Designing a nanobody against an ArsR family regulator

The target is a DNA-binding transcriptional regulator of the ArsR family from Actinomycetes, or possibly one domain of it: MVLGRWAPLSHPRIEDVALDDLLRALADPTRRAIVRLLIAEGDRPCGTFGLPVAASTLSHHFRALREAGLIRQWDEGRQRMNTLRLDELATRFPGLVENVLDAPD

The starting binder is a nanobody of 122 residues: QVQLVESGGGSAQPGGSLRLSCAVSGSLDDIIYMGWFRQAPGKQRELVARISRDNGYTNYADSVKGRFTISRDNGWNTVYLQSNSLKPEDSAVYYCNVKEFSGYSSEPYQYWGQGTQVTVSS

Predicted starting complex, target first:
């Protein structure tokens, strides 16, 4: 029996999202690039980000963003969709994501 | 129990406008999208417009870009489709659609209205 394909994806509740976890997740240039693409182009499947990293490394980045509370994911057919949790994060951390992404490298 | 009730359909002349509304009732915990699909006779149901709950981004079918505008109230209890510059090709049954995160599966729940007819005379 193969399990996990349809298992719910773990996302923290917004009240449980920690500042340190957000900052830690954003302290990586690949994860910032993922978030910037979501801001610029909207929701998209995991395979469509065009980033120059190995697939296993990219999976790690998506998981880190999801577990930190920056993105939510769902499956749609064979694709895993990604959405940035801007509205929810703004209620507790107004302007944080935008300001981090606008900062010079 | 989630219910979606469309209104605002009807007949229009070419170049006219209609404003569709969808009232959403029941317990929706975790909306992903609200939107509109349409189905013309002999065709498959197709996306017309949707709006993301988490970031407000909209997507439109190429055939309606610049003519149709999706919007919603602040509470996400109603989603609207302002349909301007209507063409006979826009004639279809329009369905309200809501997609919601599931607590049991990585695949979301979908909810559909019963549809409202839009007819643009030729």
């Amino acid at each position: 029996m193969v399990l996990g394909r349809w298992a719910p994806l773990s996302h923290p509740r917004i009240e449980d999202v920690a500042l340190d976890d957000l900052l830690r997740a954003l302290a990586d240039p690949t994860r910032r690039a993922i978030v910037r693409l979501l801001i610029a182009e909207g929701d998209r499947p995991c395979g469509t980000f065009g980033l120059p990293v190995a697939a296993s490394t990219l999976s790690h980045h998506f998981r880190a963003l999801r577990e930190a509370g920056l993105i939510r994911q769902w499956d749609e057919g064979r694709q895993r969709m990604n959405t940035l949790r801007l509205d929810e994060l703004a209620t507790r951390f107004p302007g944080l994501v935008e300001n981090v992404l606008d900062a010079p490298d | 129990q989630v219910q979606l009730v469309e209104s605002g359909g009807g007949s229009a002349q070419p170049g006219g406008s209609l404003r569709l509304s969808c009232a959403v009732s029941g317990s929706l915990d975790d909306i992903i999208y609200m939107g509109w699909f349409r189905q013309a006779p002999g065709k498959q149901r197709e996306l017309v417009a949707r709006i993301s709950r988490d970031n407000g981004y909209t997507n439109y079918a190429d055939s309606v870009k610049g003519r149709f505008t999706i919007s919603r109230d602040n509470g996400w209890n109603t989603v609207y489709l302002q349909s301007n510059s209507l063409k006979p090709e826009d004639s279809a049954v329009y369905y309200c659609n809501v997609k919601e995160f599931s607590g049991y599966s990585s695949e979301p729940y979908q909810y559909w209205g019963q549809g409202t007819q839009v007819t643009v005379s030729s």

The site centres on the target's strands, where Trp74 offers an aromatic surface among the charged Arg72, Asp75 and Glu76. Around them lie loop residues Ala7 to Leu9, Gly42, Asp43 and Arg85, and helical stretches at Ile39 to Glu41 and Leu86 to Glu88. The nanobody reaches this surface with all three binding loops, CDR1, CDR2 and CDR3. Its residues are numbered sequentially, without an antibody numbering scheme.

Every structure and every effect of a mutation here comes from a prediction, and none has been measured. Each step mutates the best design so far, called the reference, and is compared with it.

Step 1. Q: Is the nanobody predicted to gain or lose affinity with Tyr33 to Lys and Arg53 to Tyr? A: It loses a great deal. In the reference, Tyr33 in CDR1 hydrogen bonds to the target's Asp43 and rests against Trp74, while Arg53 in CDR2 only grazes Asp87. The variant has no reliably placed complex, so its contacts are unknown. Lysine could pair with an aspartate, but it lacks the flat ring that plausibly suits Trp74.

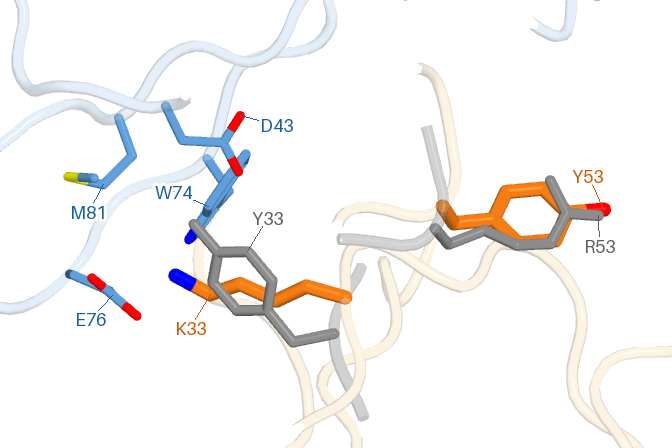
Tyr33 to Lys and Arg53 to Tyr near Asp43 and Trp74, with old side chains in gray, new ones in orange and target residues in blue. In every panel, a dashed line is a polar contact in that particular model; only those that persist from model to model count as bonds in the text.

Step 2. Q: Where does predicted binding stand with Ser106 to Asn and Pro108 to Glu, both in CDR3? A: Far behind the reference. Ser106 makes backbone hydrogen bonds with the target's Trp6, Ala7 and Asp75, and Pro108 lies against Trp74. The variant's position on the target is uncertain. Glutamate trades a rigid, nonpolar ring for a flexible acid near an already acidic strand, though either mutation could be responsible.

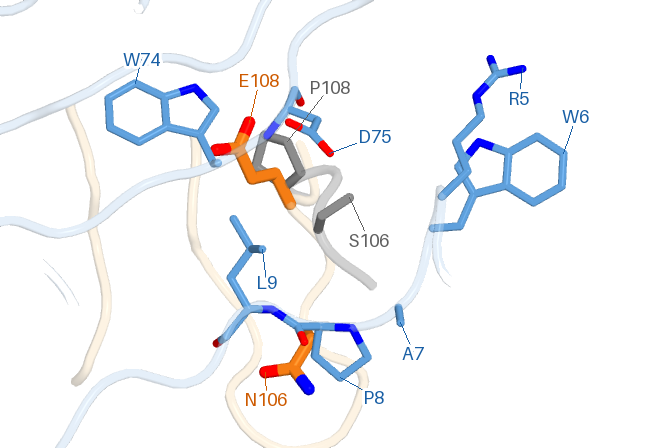
Ser106 to Asn and Pro108 to Glu, laid onto the earlier design's pose beside target residues Arg5 to Leu9, Trp74 and Asp75.

Step 3. Q: Are Asp54 to Phe and Pro108 to Ile likely to improve, impair or maintain binding? A: They likely impair it severely. Asp54 in CDR2 forms a salt bridge with the target's Arg72 and a backbone hydrogen bond with Asp87. Phenylalanine cannot make the salt bridge, and isoleucine keeps the nonpolar character of Pro108 without constraining the backbone in the same way. No dependable binding arrangement emerges to show which matters more.

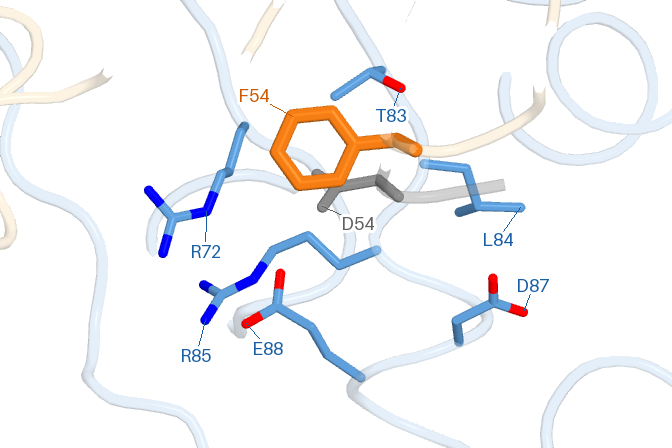
Asp54 to Phe among the target's Arg72, Thr83, Arg85, Asp87 and Glu88.

Step 4. Q: What happens to predicted affinity with Ser106 to Asn and Pro108 to Ser? A: It falls sharply, and again the nanobody cannot be placed with confidence. Serine is small and uncharged, so an added negative charge cannot explain both this result and step 2. Losing the proline against the target's Trp74 is a common thread, but so is gaining Asn106.

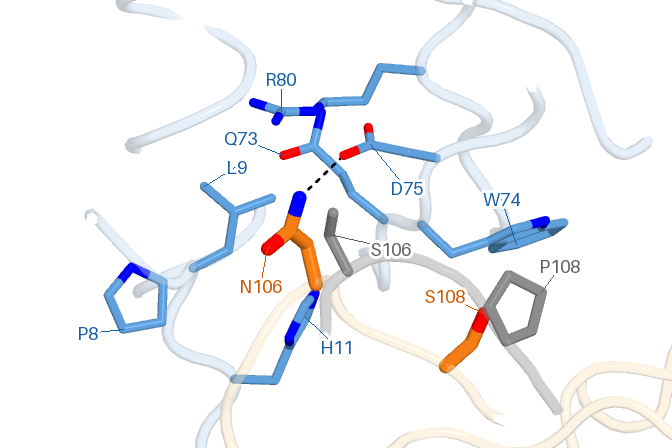
Ser106 to Asn and Pro108 to Ser near the target's Pro8, Leu9, Trp74 and Asp75.

Step 5. Q: How does a variant with Ser52 to Asp and Tyr57 to Val, both in CDR2, compare in predicted binding? A: It falls well behind, with no clear docking position. Ser52 sits at the edge of contact with the target's Asp43 and Thr83, where a new acid could be repelled by Asp43. Tyr57 hydrogen bonds to the backbone of Ile39 and lies along Glu41 and Gly42. Valine has neither its reach nor its hydroxyl.

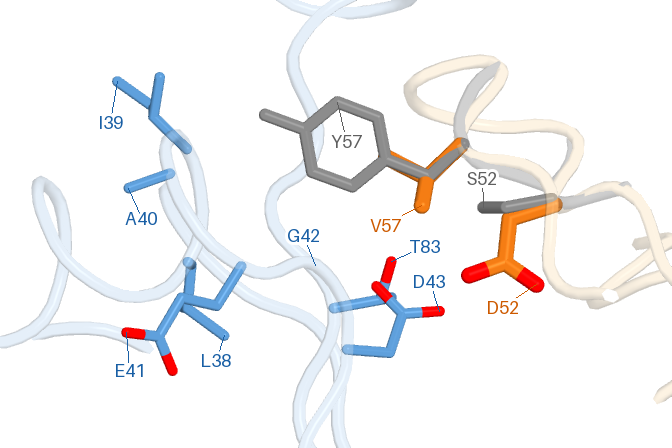
Tyr57 to Val and Ser52 to Asp, laid onto the earlier design's pose near the target's Ile39 to Asp43 and Thr83.

Step 6. Q: What is the expected effect of Tyr33 to Arg with Asn55 to Tyr? A: Binding is likely much weaker. Both original residues hydrogen bond to the target's Asp43, and Asn55 in CDR2 also bonds to Thr83. A bulky tyrosine may not fit the asparagine's place, and arginine may be a poor substitute for the ring against Trp74. The modelled complex is too uncertain to check either idea.

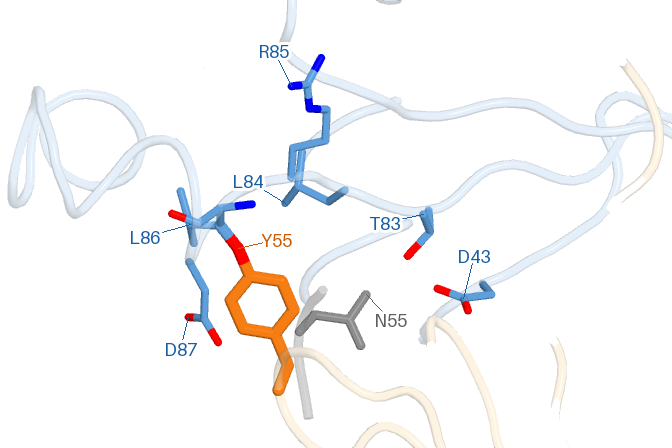
Asn55 to Tyr beside the target's Asp43 and Thr83 to Asp87.

Step 7. Q: Do Arg53 to Lys and Asp54 to Glu raise or lower predicted affinity? A: They raise it, and this variant becomes the reference. Lys53 only brushes the target's Asp87, as arginine did. Glu54 gives up the aspartate's contacts with Arg72, Thr83 and Asp87 and settles against Arg85 and Glu88, still close to the latter's like charge. The longer side chain may fit this edge better, but the contacts do not clearly explain the gain, and neither mutation can be credited alone.

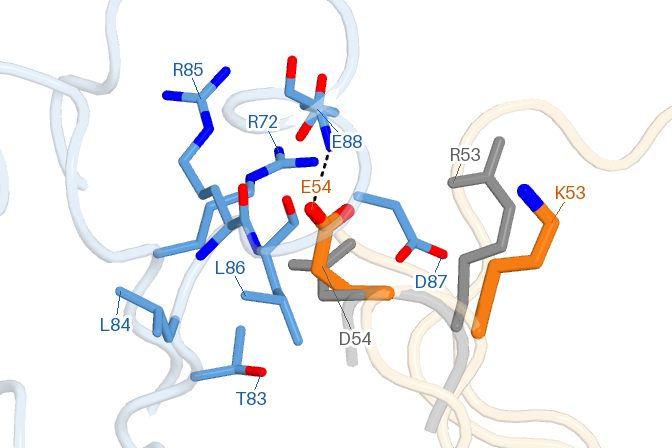
Asp54 to Glu and Arg53 to Lys near the target's Arg72, Arg85, Asp87 and Glu88.

Step 8. Q: Where do Tyr33 to Arg and Ser106 to Met leave predicted binding? A: Far behind the new reference, without a trustworthy complex. Tyr33 had been linking the target's Asp43 and Trp74, and Ser106 had been hydrogen bonding to Asp75. Methionine has no hydroxyl to offer there. Every variant with a basic residue at position 33 has fared badly, although each carries a second mutation.

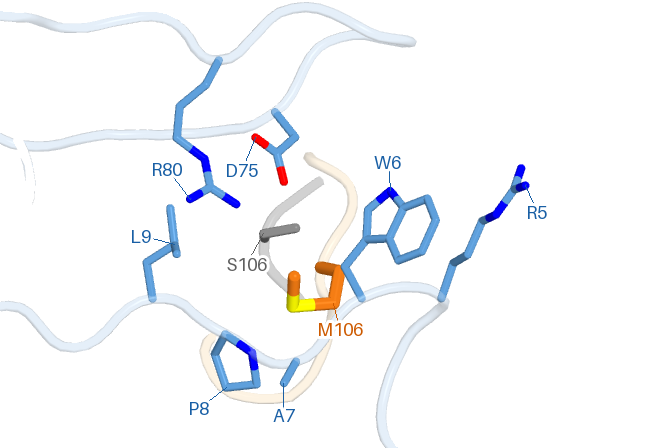
Ser106 to Met, laid onto the earlier design's pose near the target's Arg5 to Leu9, Asp75 and Arg80.

Step 9. Q: Should we expect Thr58 to Pro and Ser106 to Asn to help, hurt or leave binding alone? A: They likely help, and both are carried forward. Asn106 hydrogen bonds to the backbone of the target's Ala7 and Leu9, adds contact with Pro8 and keeps the backbone bond with Asp75. An amide suits such exposed backbone because it can both donate and accept hydrogen bonds.

Position 58 makes no lasting target contact with either residue, but its CDR2 neighbours change: Lys53 gains a salt bridge with Asp87, Glu54 bonds to that residue's backbone, and Asn55 loses its bond to Thr83. Proline may be shaping the loop, though the two mutations cannot be separated. Since Asn106 is accommodated here, suspicion for steps 2 and 4 shifts toward the loss of Pro108, bearing in mind that CDR2 has changed since then.

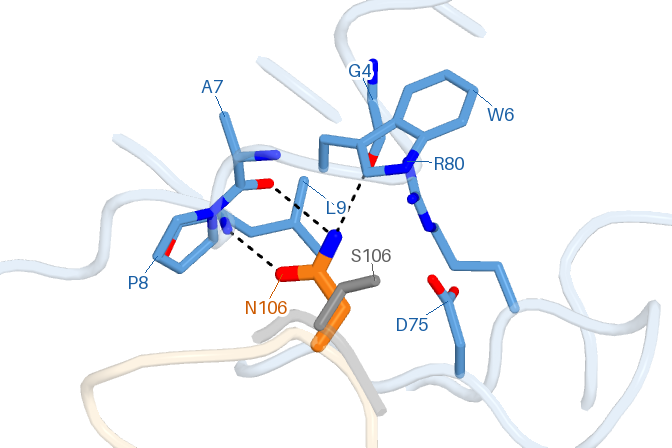
Ser106 to Asn beside the target's Ala7, Pro8, Leu9 and Asp75.

Step 10. Q: Is affinity predicted to rise or fall with Tyr57 to Ile and Asn106 to Met? A: It falls a long way. Ile57 loses the hydrogen bond to the target's Ile39 and only skims Gly42. Met106 keeps the backbone bond with Asp75 but leaves Ala7 and Leu9 for His11, Arg66, Gln73 and Arg80, while the binder's Tyr104 picks up Leu9. These new contacts apparently do not make up for the lost hydrogen bonds.

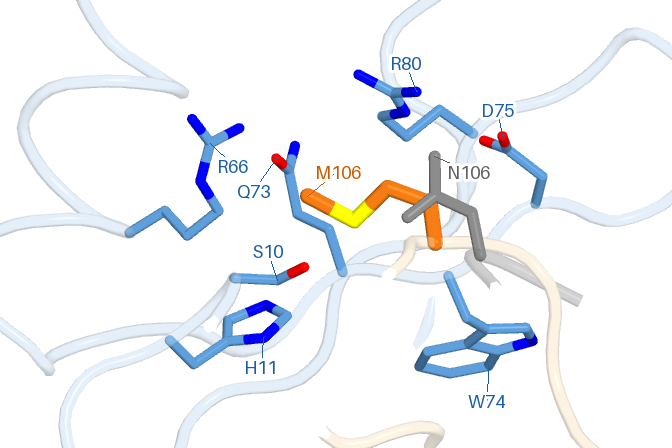
Asn106 to Met among the target's His11, Arg66, Gln73, Asp75 and Arg80.

Step 11. Q: Where does the variant with Phe101 to Trp and Gly103 to Asp, both in CDR3, stand in predicted binding? A: Well behind the reference, and its placement is unresolved. Phe101 sits against the target's Arg72 and Trp74, good partners for an aromatic ring, while Gly103 is just within reach of Pro8. A larger ring may disturb that fit, or the loop may need glycine's flexibility.

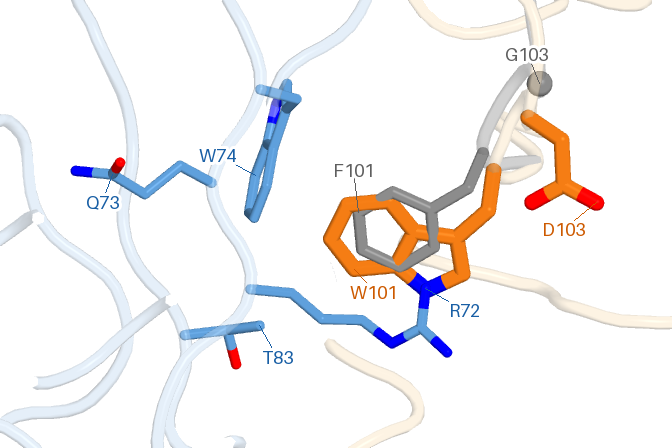
Phe101 to Trp and Gly103 to Asp, with the target's Arg72, Gln73, Trp74 and Thr83.

Step 12. Q: How are Glu54 to Ser and Tyr57 to Val expected to affect binding? A: They likely impair it heavily. Glu54 had been hydrogen bonding to the target's backbone from Leu86 to Glu88. The shorter serine bonds to Thr83 instead, and the salt bridge from Lys53 to Asp87 disappears. Val57 keeps no stable contact, so CDR2 seems to loosen its hold on both helical stretches.

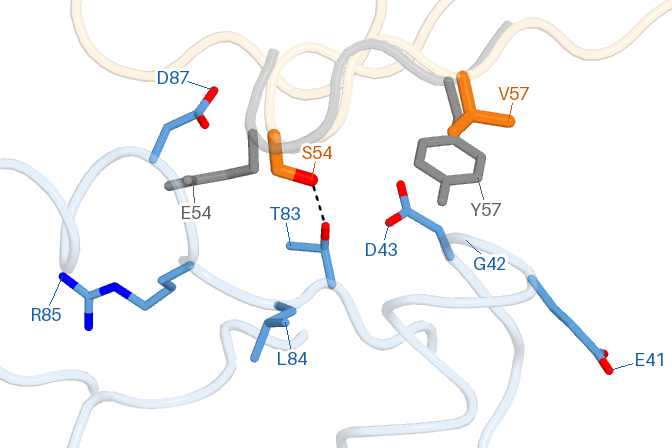
Glu54 to Ser and Tyr57 to Val near the target's Glu41 to Asp43, Thr83, Arg85 and Asp87.

Step 13. Q: Does the design gain or lose predicted affinity with Phe101 to Val and Gly103 to Arg? A: It loses affinity, though less drastically than in step 12. Val101 still touches the target's Arg72 but no longer reaches Trp74. Arg103, for all its length, makes only the same glancing contact with Pro8 as glycine. The missing aromatic contact is the most visible explanation.

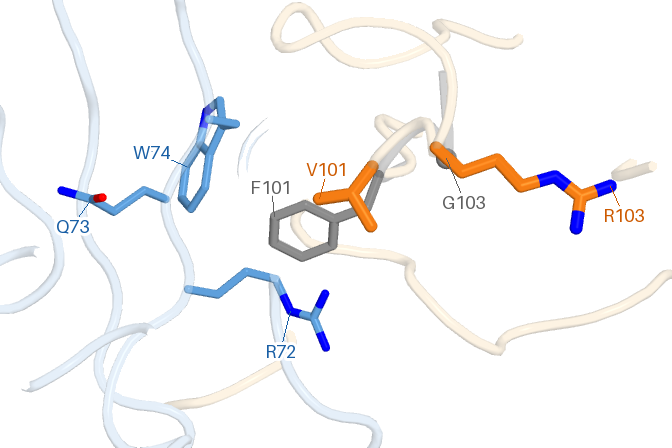
Phe101 to Val and Gly103 to Arg, with the target's Arg72, Gln73 and Trp74.

Step 14. Q: How does predicted binding compare after Ile31 to Val and Phe101 to Trp? A: It trails the reference by a wide margin, with no convincing bound position. Ile31 in CDR1 has no persistent target contact, and valine is a conservative replacement. That points toward the larger ring beside the target's Arg72 and Trp74, although Ile31 could be supporting its own loop.

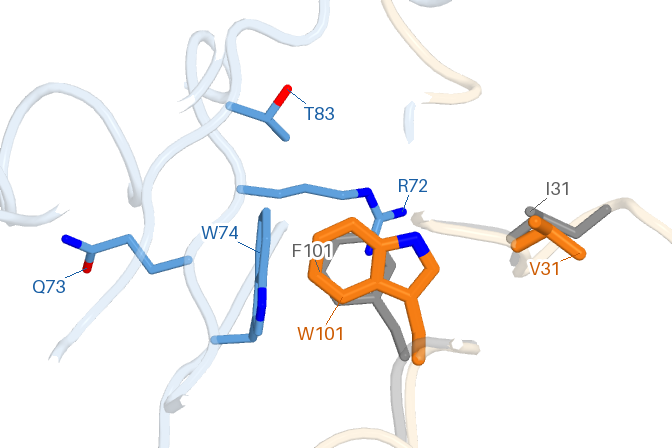
Phe101 to Trp and Ile31 to Val, with the target's Arg72 to Trp74 and Thr83.

Step 15. Q: Is Tyr57 to Val with Phe101 to Trp likely to improve, impair or maintain binding? A: It likely impairs it greatly. Trp101 keeps the target's Arg72 and Trp74 and adds Gln73 and Thr83, but Val57 retains only Gly42. Lys53 loses its salt bridge, and Glu54 touches Thr83 while losing Arg85 and the Leu86 backbone. A broader contact at one position can evidently accompany a poorer interface overall.

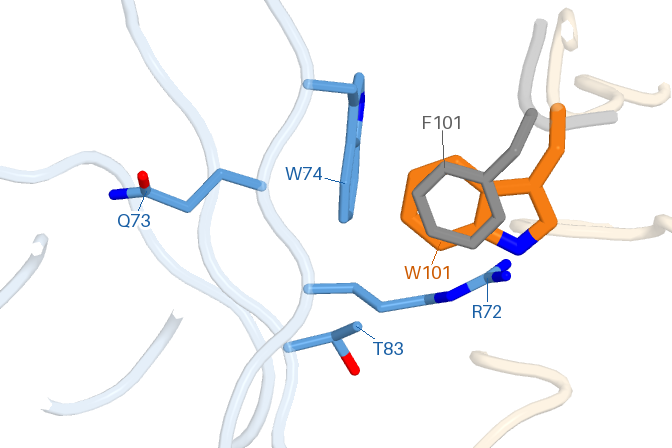
Phe101 to Trp against the target's Arg72, Gln73, Trp74 and Thr83.

Step 16. Q: Which way does predicted affinity move with Ser52 to Ala and Lys53 to Arg? A: Steeply down, modest as the mutations look. Ala52 stays marginally in touch with the target's Asp43 but no longer with Thr83. Arg53 keeps the positive charge yet makes no salt bridge with Asp87, and Glu54 loses its bonds to the backbone of Leu86 and Glu88. This suggests that CDR2 depends on precise geometry, which either change could upset.

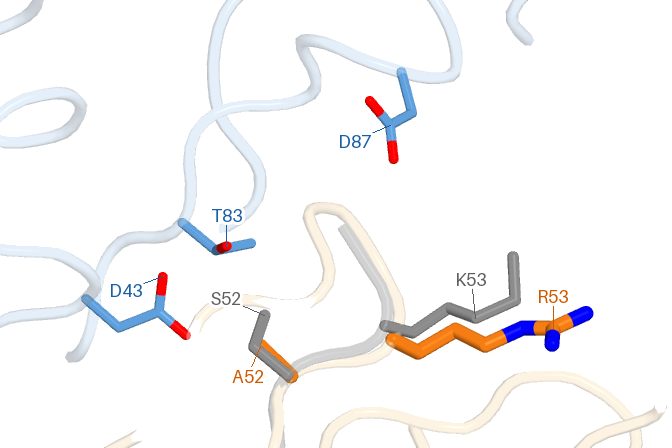
Ser52 to Ala and Lys53 to Arg near the target's Asp43, Thr83 and Asp87.

Step 17. Q: Where do Ser52 to Tyr and Glu54 to Arg put the design in predicted binding? A: Far behind the reference. Arginine might seem a good match for the target's Asp87 and Glu88, but Glu54 engages their backbone, and an arginine side chain cannot accept hydrogen bonds as a carboxylate does. Tyrosine may also crowd the space by Asp43 and Thr83. Both explanations are tentative, since the variant finds no well-defined position.

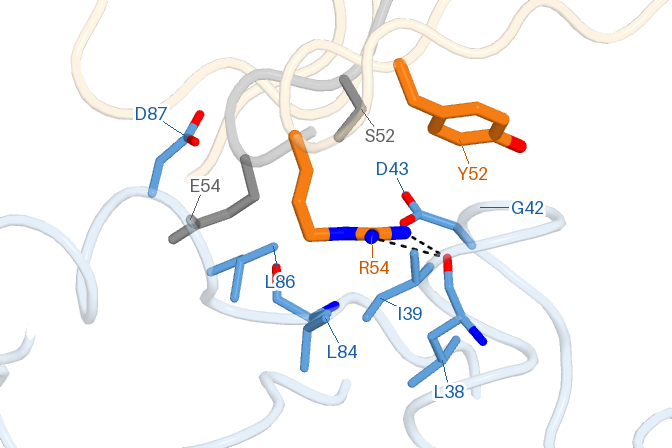
Glu54 to Arg and Ser52 to Tyr near the target's Ile39, Asp43, Leu86 and Asp87.

Step 18. Q: What is the likely effect on binding of Asp30 to Tyr and Ile32 to Met, both in CDR1? A: A large loss. Asp30 forms a salt bridge with the target's Arg72, which tyrosine cannot replace. Ile32 leans on Trp74, where the more flexible methionine may sit less snugly. The new contacts cannot be read because the predicted complex is unreliable.

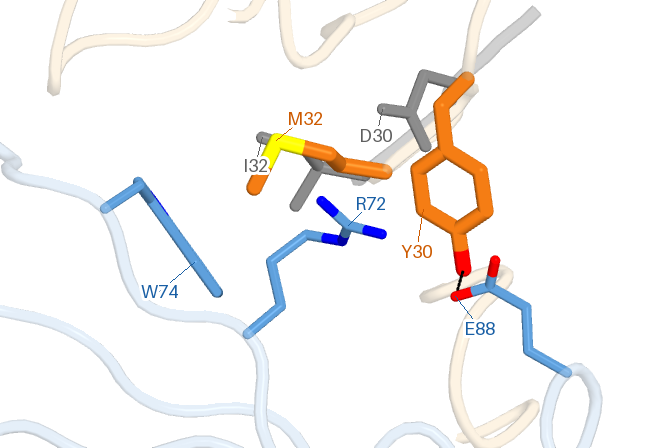
Asp30 to Tyr and Ile32 to Met near the target's Arg72, Trp74 and Glu88.

The best design is the one from step 9, carrying Arg53 to Lys, Asp54 to Glu, Thr58 to Pro and Ser106 to Asn. It is predicted to bind far better than the starting nanobody, with moderate confidence in the interface.

Its sequence is: QVQLVESGGGSAQPGGSLRLSCAVSGSLDDIIYMGWFRQAPGKQRELVARISKENGYPNYADSVKGRFTISRDNGWNTVYLQSNSLKPEDSAVYYCNVKEFSGYSNEPYQYWGQGTQVTVSS

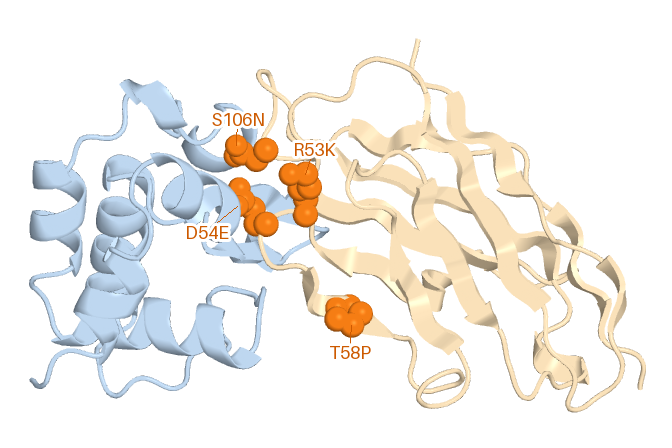
The final complex, with the target in pale blue, the binder in pale orange and the side chains that differ from the start as orange spheres.

So what does this target want? The mutations all came in pairs, so preferences at single positions are inferences. The predictions favor covering the target's Trp74 with nonpolar and aromatic side chains: the binder's Ile32, Tyr33, Phe101 and Pro108. Around that centre they favor matched charges, with the binder's Asp30 facing Arg72, Lys53 facing Asp87, and Arg50 and Lys99 facing Glu76.

They also favor polar groups that reach the target's backbone: Tyr57 for Ile39, Glu54 for Leu86 to Glu88, and Asn106 for Ala7 and Leu9. The binder's Tyr33 and Asn55 supply hydrogen bonds to Asp43, while Ser52 and Pro58 may help position CDR2.

The predictions disfavor variants with a basic residue at 33, a replacement for Ser52 or Pro108, an aliphatic residue at 57, methionine at 106, or either tryptophan or valine at 101. Here, keeping hydrogen bonds and loop geometry appears to matter more than adding bulk.